Mutating a minibinder against the ribonuclease P protein

The target is the ribonuclease P protein component from Gammaproteobacteria.

Target sequence: MSAQTYGKTLRLLSPGDFKQVFDKATFRAPHQHFMLLACSNGLEHPRLGLVISKKNVRHAVNRNRIKRQVREYFRLHQQELPAIDCIFLARRGLDQVDSPTLVKQLQAQFKRLSKKALRDNP

Starting minibinder sequence: DEEEELEELLENAKDSKDFKELYRKAKKLQKEYEESGGGDDEEDEFILEIAEAMMDVVEEWVERENQ

Here is the predicted structure of the unmutated complex.
Amino acid sequence: MSAQTYGKTLRLLSPGDFKQVFDKATFRAPHQHFMLLACSNGLEHPRLGLVISKKNVRHAVNRNRIKRQVREYFRLHQQELPAIDCIFLARRGLDQVDSPTLVKQLQAQFKRLSKKALRDNP
Amino acid sequence: DEEEELEELLENAKDSKDFKELYRKAKKLQKEYEESGGGDDEEDEFILEIAEAMMDVVEEWVERENQ
């Protein structure tokens, strides 16, 4: 019961949730192997959506591994983030990045994204 | 082909308004990118990347709804 509630509150759940972030695309944090897009959400916590296509990450085992890594990072660091809806977009080559490197890259890019969101006083 | 299949599935999908809007916006952005001659700068490449991401979301949802 309680474990499922935790997961849903941190996720973009519907196509409308994704559409809103894409439509606004207010804050961007690009990187060689992924991009973060975000907009303010009016909630009291951030939310995450993932777009990891076969075109950019061919094998499902790698897509699932990356999903777990990004979700875990987001879950552990959510209190450091402003109230934004964020989309993680995979780019080509992401499956070649080892776990420790990806964690450092996520930390750097989420920090950049947070700075941008806080400047707009969301 | 795959695009025609997606369009047909979207027409038949229940509660698909947001996905149809996302699909239309993605196609519009792709057309604008093509009309700019394929884009030479970072903003044009960003727009294409966003359009492709929108399509990925639509495709994933349609696959889920057909299960």

Every structure and outcome described here is a computed prediction, and none has been measured.

The first trial is D18→P + A53→G. The modeled complex suggests that the pair loosens binding relative to the starting design. In binder helix 2, D18 lies against target P15 and G16, whereas proline reaches only P15. In helix 3, A53 rests on target F22 and L89, which glycine only grazes. Both replacements also tend to destabilize helices, so either could be responsible. The starting sequence remains the working design.

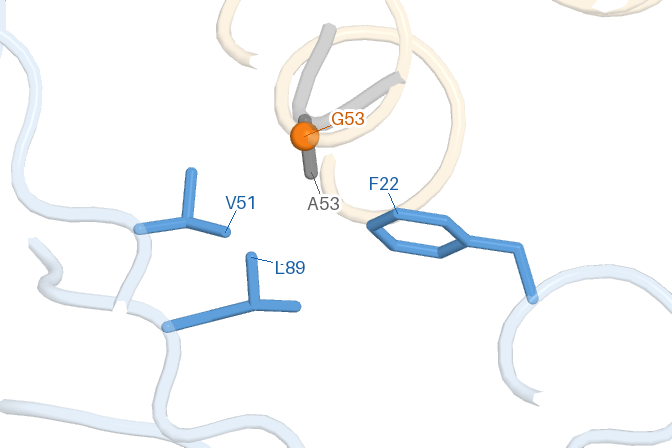
Binder A53→G beside target F22, V51 and L89, with the old side chain gray, the new one orange and target residues blue. Only one of the repeated predictions is pictured each time, with dashes for its possible hydrogen bonds; the description keeps to bonds found in a majority of the models.

After E21→D + A53→V, the binder is predicted to bind more loosely, and the pair is dropped. No reliable placement of this variant emerges, so its contacts are unknown. The shorter aspartate may miss the salt bridge from E21, in helix 2, to target K19, or the branched valine may crowd target F22 and L89.

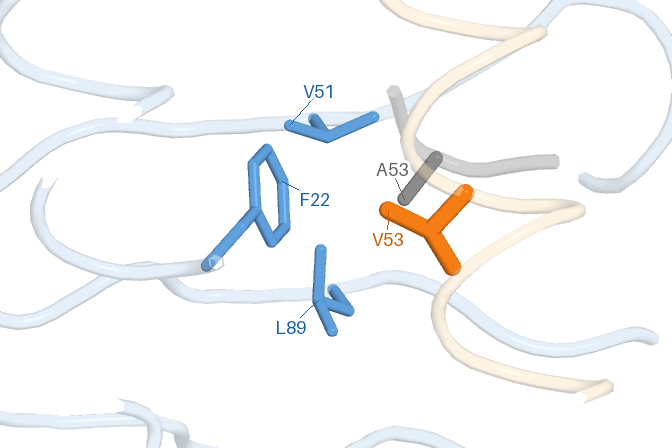
Binder A53→V with target F22, V51 and L89.

Binding-wise, the L22→M variant is predicted to be essentially unchanged. The helix 2 leucine touches target K19, and the flexible methionine adds target P15 and F18. The wider reach brings no evident benefit, and L22 stays.

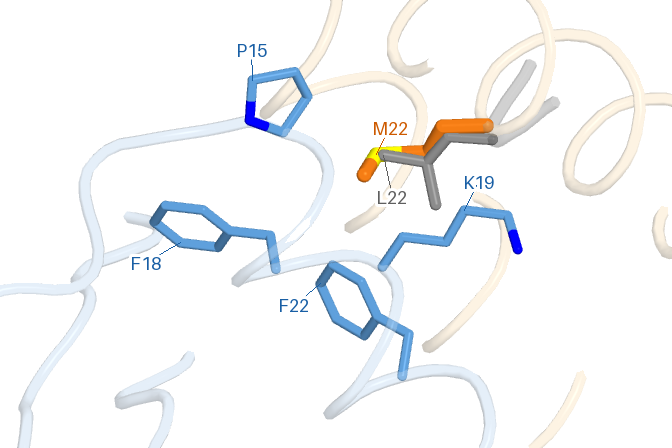
Binder L22→M with target P15, F18, K19 and F22.

Introducing F19→L + L48→R is expected to raise binding greatly. Position 19, in helix 2, meets target P15 with either side chain, while position 48, in helix 3, has no lasting target contact before or after. Elsewhere, binder D15 and L22 gain contact with target P15, and binder W61 with target S14, although binder D56 loses its hydrogen bond to target S53. The smaller leucine may let the binder settle around P15, but this trial cannot separate the two mutations. Both enter the working design.

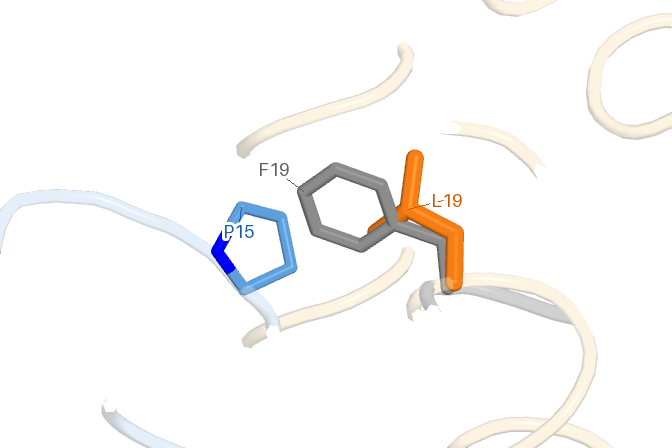
Binder F19→L next to target P15.

Next comes L19→F + E43→L, which the modeled complex suggests loosens binding sharply compared with the working design. The restored phenylalanine still meets target P15, but leucine at 43, in helix 3, gives up a salt bridge to target R28. Binder D15 also leaves target P15, binder V57 leaves target F22, and binder E21 loses its bridge to target K19. Added bulk and lost charge could both contribute, and neither mutation is kept.

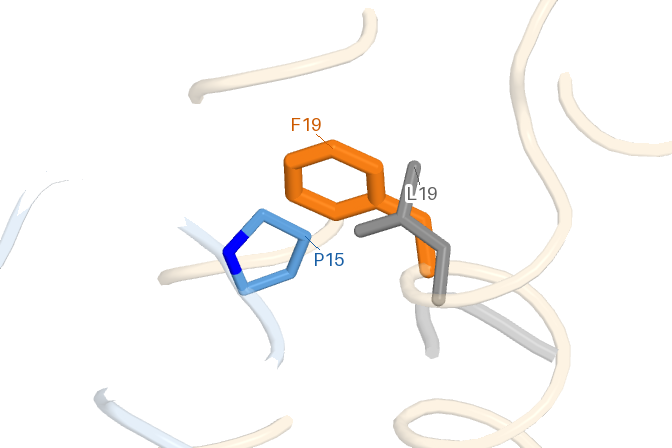
Binder L19→F next to target P15.

After M54→R, the binder is expected to bind tighter. The helix 3 methionine simply leans on target F22. Arginine keeps that contact, donates a hydrogen bond to the F22 backbone and forms a salt bridge with target D23. Binder L22 now reaches F22 as well. A long stem with a positive tip seems to suit this spot, where an aromatic ring adjoins an acid, enough to outweigh the lost bridges from binder K25 to target D23 and binder E52 to target K55. R54 joins the working design.

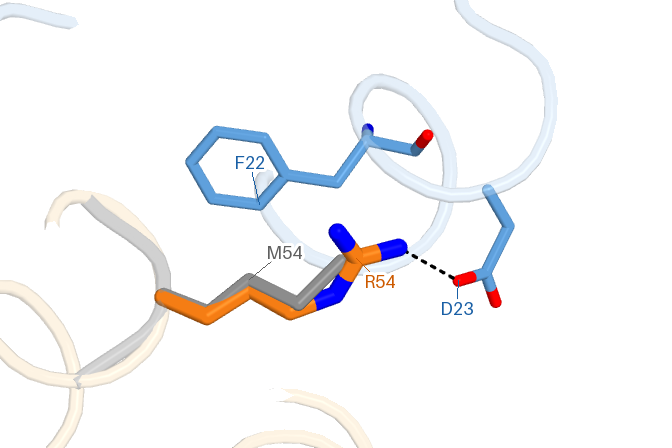
Binder M54→R with target F22 and D23.

The E11→N variant is unchanged, or nearly so, in predicted binding. This helix 1 position makes no persistent contact with the target in either form, and E11 is retained.

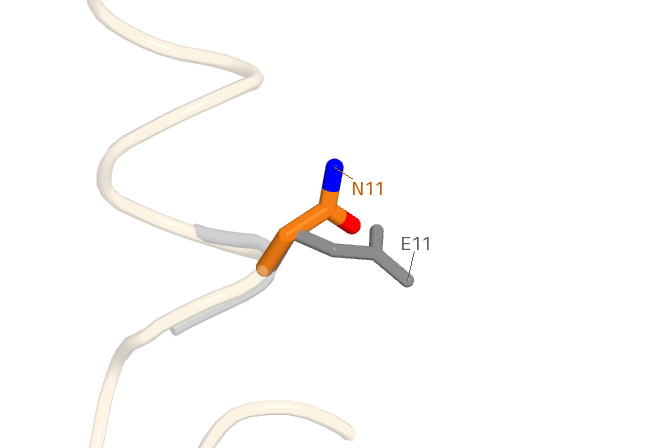
Binder E11→N, with no target residue near enough to draw.

Introducing L22→W + F46→D is predicted to lower binding severely, and the variant cannot be placed reliably on the target. Beforehand, L22 sits among target P15, K19 and F22, and F46, in helix 3, covers target R28, M35 and L37. Tryptophan may be too large for the first site, and aspartate may fit the partly nonpolar second site poorly. The pair is discarded.

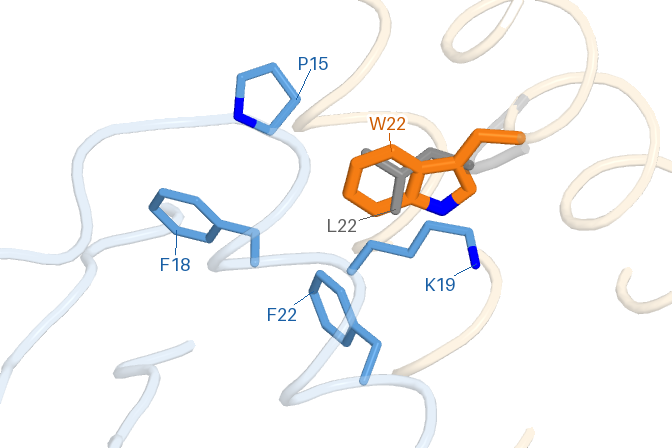
Binder L22→W with target P15, F18, K19 and F22.

The modeled complex suggests that E49→Q does not appreciably change binding. Both helix 3 side chains lie against target M35 and R91, and the salt bridge to R91 becomes a hydrogen bond. Binder E52 also gains a hydrogen bond to target N56. A neutral polar partner appears sufficient for R91, but the working design keeps E49.

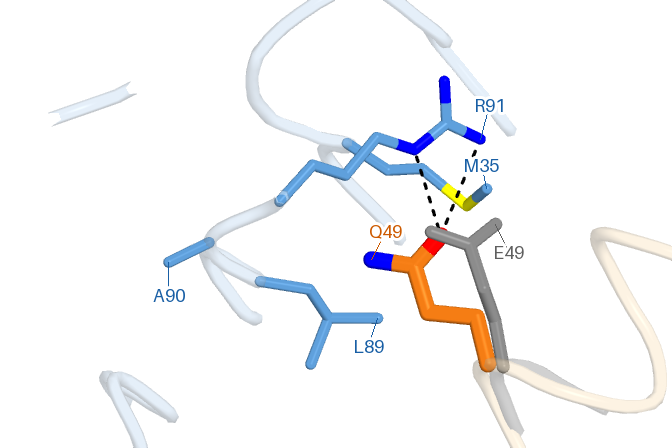
Binder E49→Q with target M35, L89, A90 and R91.

After E21→Q, the binder is predicted to bind about as before. Glutamine still lies along target K19 and replaces the salt bridge with a hydrogen bond, so this charge also seems dispensable. The mutation is not carried forward.

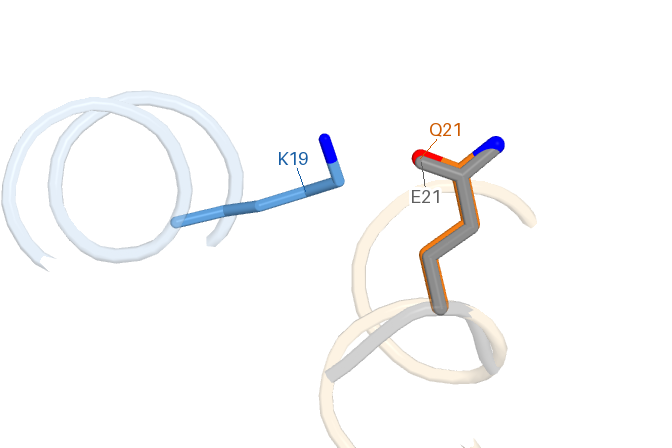
Binder E21→Q next to target K19.

In predicted binding, the E49→D + D56→Q variant is about level with the working design. The shorter aspartate still touches target M35 and bridges to target R91. Further along helix 3, glutamine at 56 contacts target V51 and S53 as aspartate does. Binder E52 regains its bridge to target K55 without apparent advantage, and neither mutation is adopted.

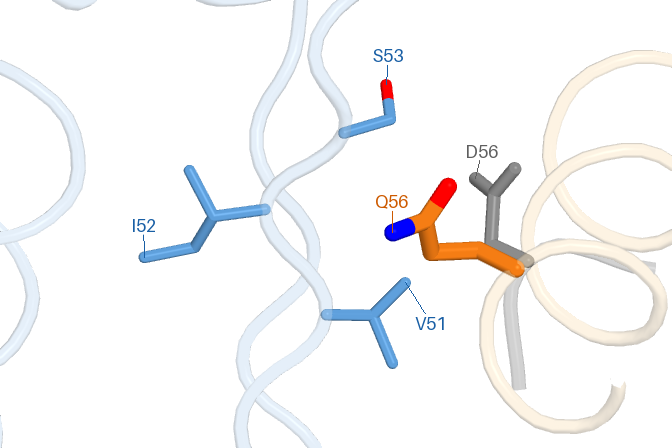
Binder D56→Q with target V51, I52 and S53.

Introducing R54→F is expected to lower binding greatly. Phenylalanine contacts target K19 and F22 but can supply neither the hydrogen bond to the F22 backbone nor the bridge to target D23. Binder L22 loses F22, and the return of binder K25 to D23 does not compensate. With methionine also trailing arginine, the polar tip is the likely source of the advantage. R54 stays.

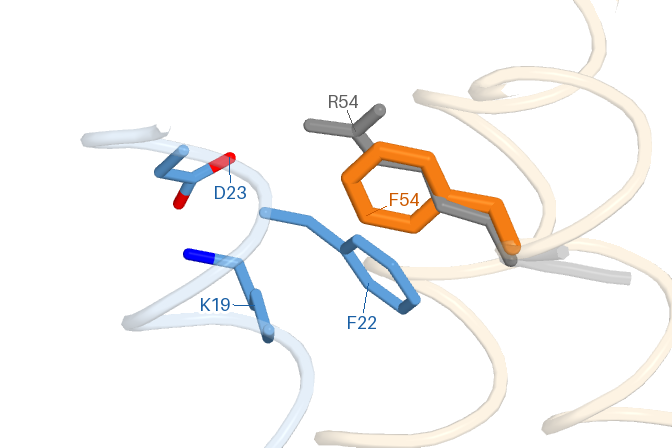
Binder R54→F with target K19, F22 and D23.

For D15→H + D18→E, the modeled complex suggests little change in binding. Histidine at loop position 15 keeps the contact with target P15, and glutamate at 18 keeps target P15 and G16. These contacts seem to tolerate different polar side chains. The working design is left as it is.

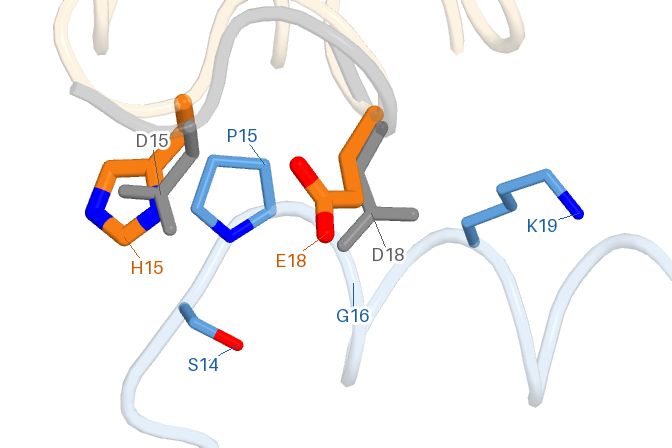
Binder D15→H + D18→E with target S14, P15, G16 and K19.

After F46→S + A53→M, the binder is expected to bind much more loosely. Serine loses target M35 and L37 and scarcely reaches target R28, while methionine keeps target F22 and L89 and adds M35. Binder D18 gains interactions with the target at K19 and the G16 backbone, but binder L22, E43 and I50 lose theirs with target P15, R28 and L37, respectively. A gap at 46, extra bulk at 53, or both may shift the binder. The pair is set aside.

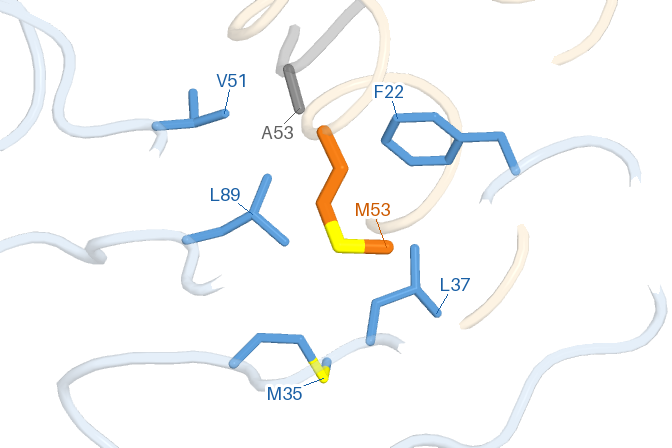
Binder A53→M with target F22, M35, L37, V51 and L89.

Binding-wise, the L19→I variant is predicted to be impaired. Isoleucine still touches target P15, yet binder D15 loses P15 and binder W61 loses target S14, two contacts that arrived with F19→L + L48→R. As the isomers are equal in size, the shape of leucine probably helps to seat this end of the interface. L19 is kept.

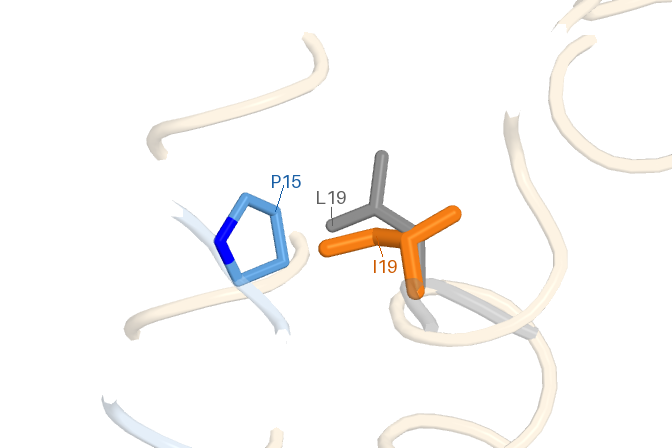
Binder L19→I next to target P15.

Introducing F46→T + W61→I is computed to lower binding steeply. Threonine touches and hydrogen-bonds to target R28 but leaves target M35 and L37. Late in helix 3, isoleucine keeps the tryptophan's contact with target P15 and trades target S14 for F18. Binder E49 replaces binder E43 in bridging to R28, binder D18 and L22 change contacts as they do with F46→S + A53→M, and binder R54 loses its bridge to target D23. Either mutation could drive this rearrangement, and both are dropped.

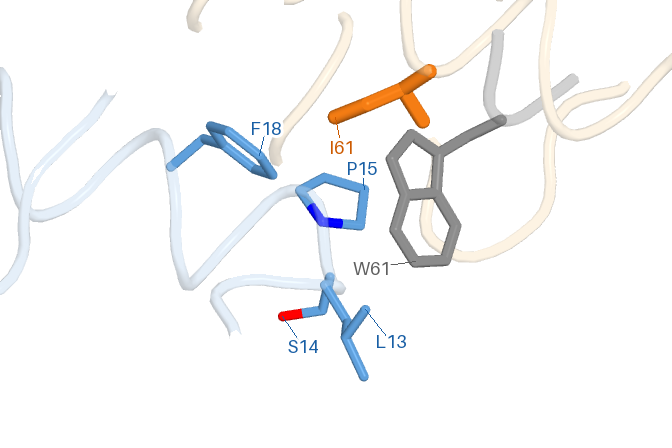
Binder W61→I with target L13, S14, P15 and F18.

The modeled complex suggests that F46→H leaves binding about the same. Histidine lies against target R28 and hydrogen-bonds to it, while the contacts with target M35 and L37 disappear, as does that of binder I50 with L37. Those nonpolar contacts thus seem replaceable. A flat ring against R28 may be what matters, although the nonaromatic replacements each come with a second mutation, which leaves this uncertain. F46 remains.

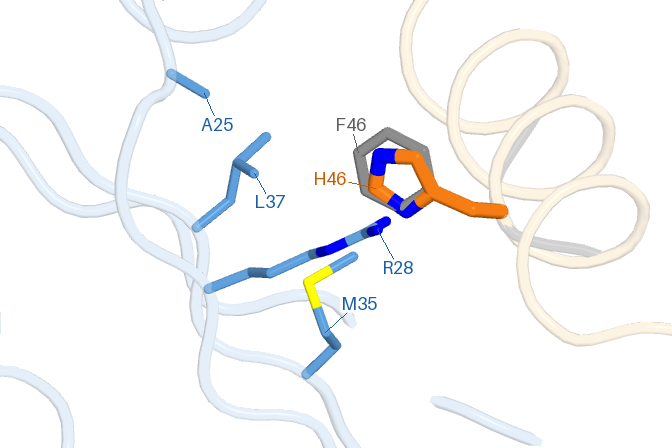
Binder F46→H with target A25, R28, M35 and L37.

The best design overall carries F19→L + L48→R + M54→R. Its interface is modeled with confidence, and it is predicted to bind far better than the start.

Final sequence: DEEEELEELLENAKDSKDLKELYRKAKKLQKEYEESGGGDDEEDEFIREIAEARMDVVEEWVERENQ

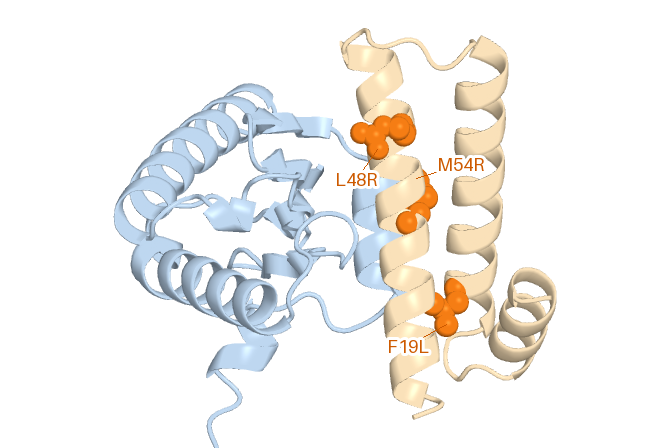
The final complex, with the target pale blue, the binder pale orange and the side chains that differ from the start as orange spheres.

Against this target, the predictions favor a binder whose helix 2 fits around target P15 and K19 and whose helix 3 covers target F22 and its nonpolar neighbors. The clearest preferences are leucine at binder position 19, against target P15, and arginine at 54, engaging both target F22 and D23. They also favor keeping the small A53 against target F22 and L89, and a ring, phenylalanine or histidine, at 46 beside target R28. Binder E43, I50, V57 and W61 add contacts, but like R48 they are never varied alone. Binder positions 15, 18, 21, 49 and 56 accept the polar substitutes that preserve their contacts, and 22 accepts leucine or methionine.

The predictions argue against isoleucine, and probably phenylalanine, at binder position 19, and against a purely nonpolar side chain at 54. On the weaker evidence of paired mutations, they also disfavor small nonaromatic residues at 46, glycine or larger residues in place of A53, proline at 18, aspartate at 21, tryptophan at 22, leucine at 43 and isoleucine at 61.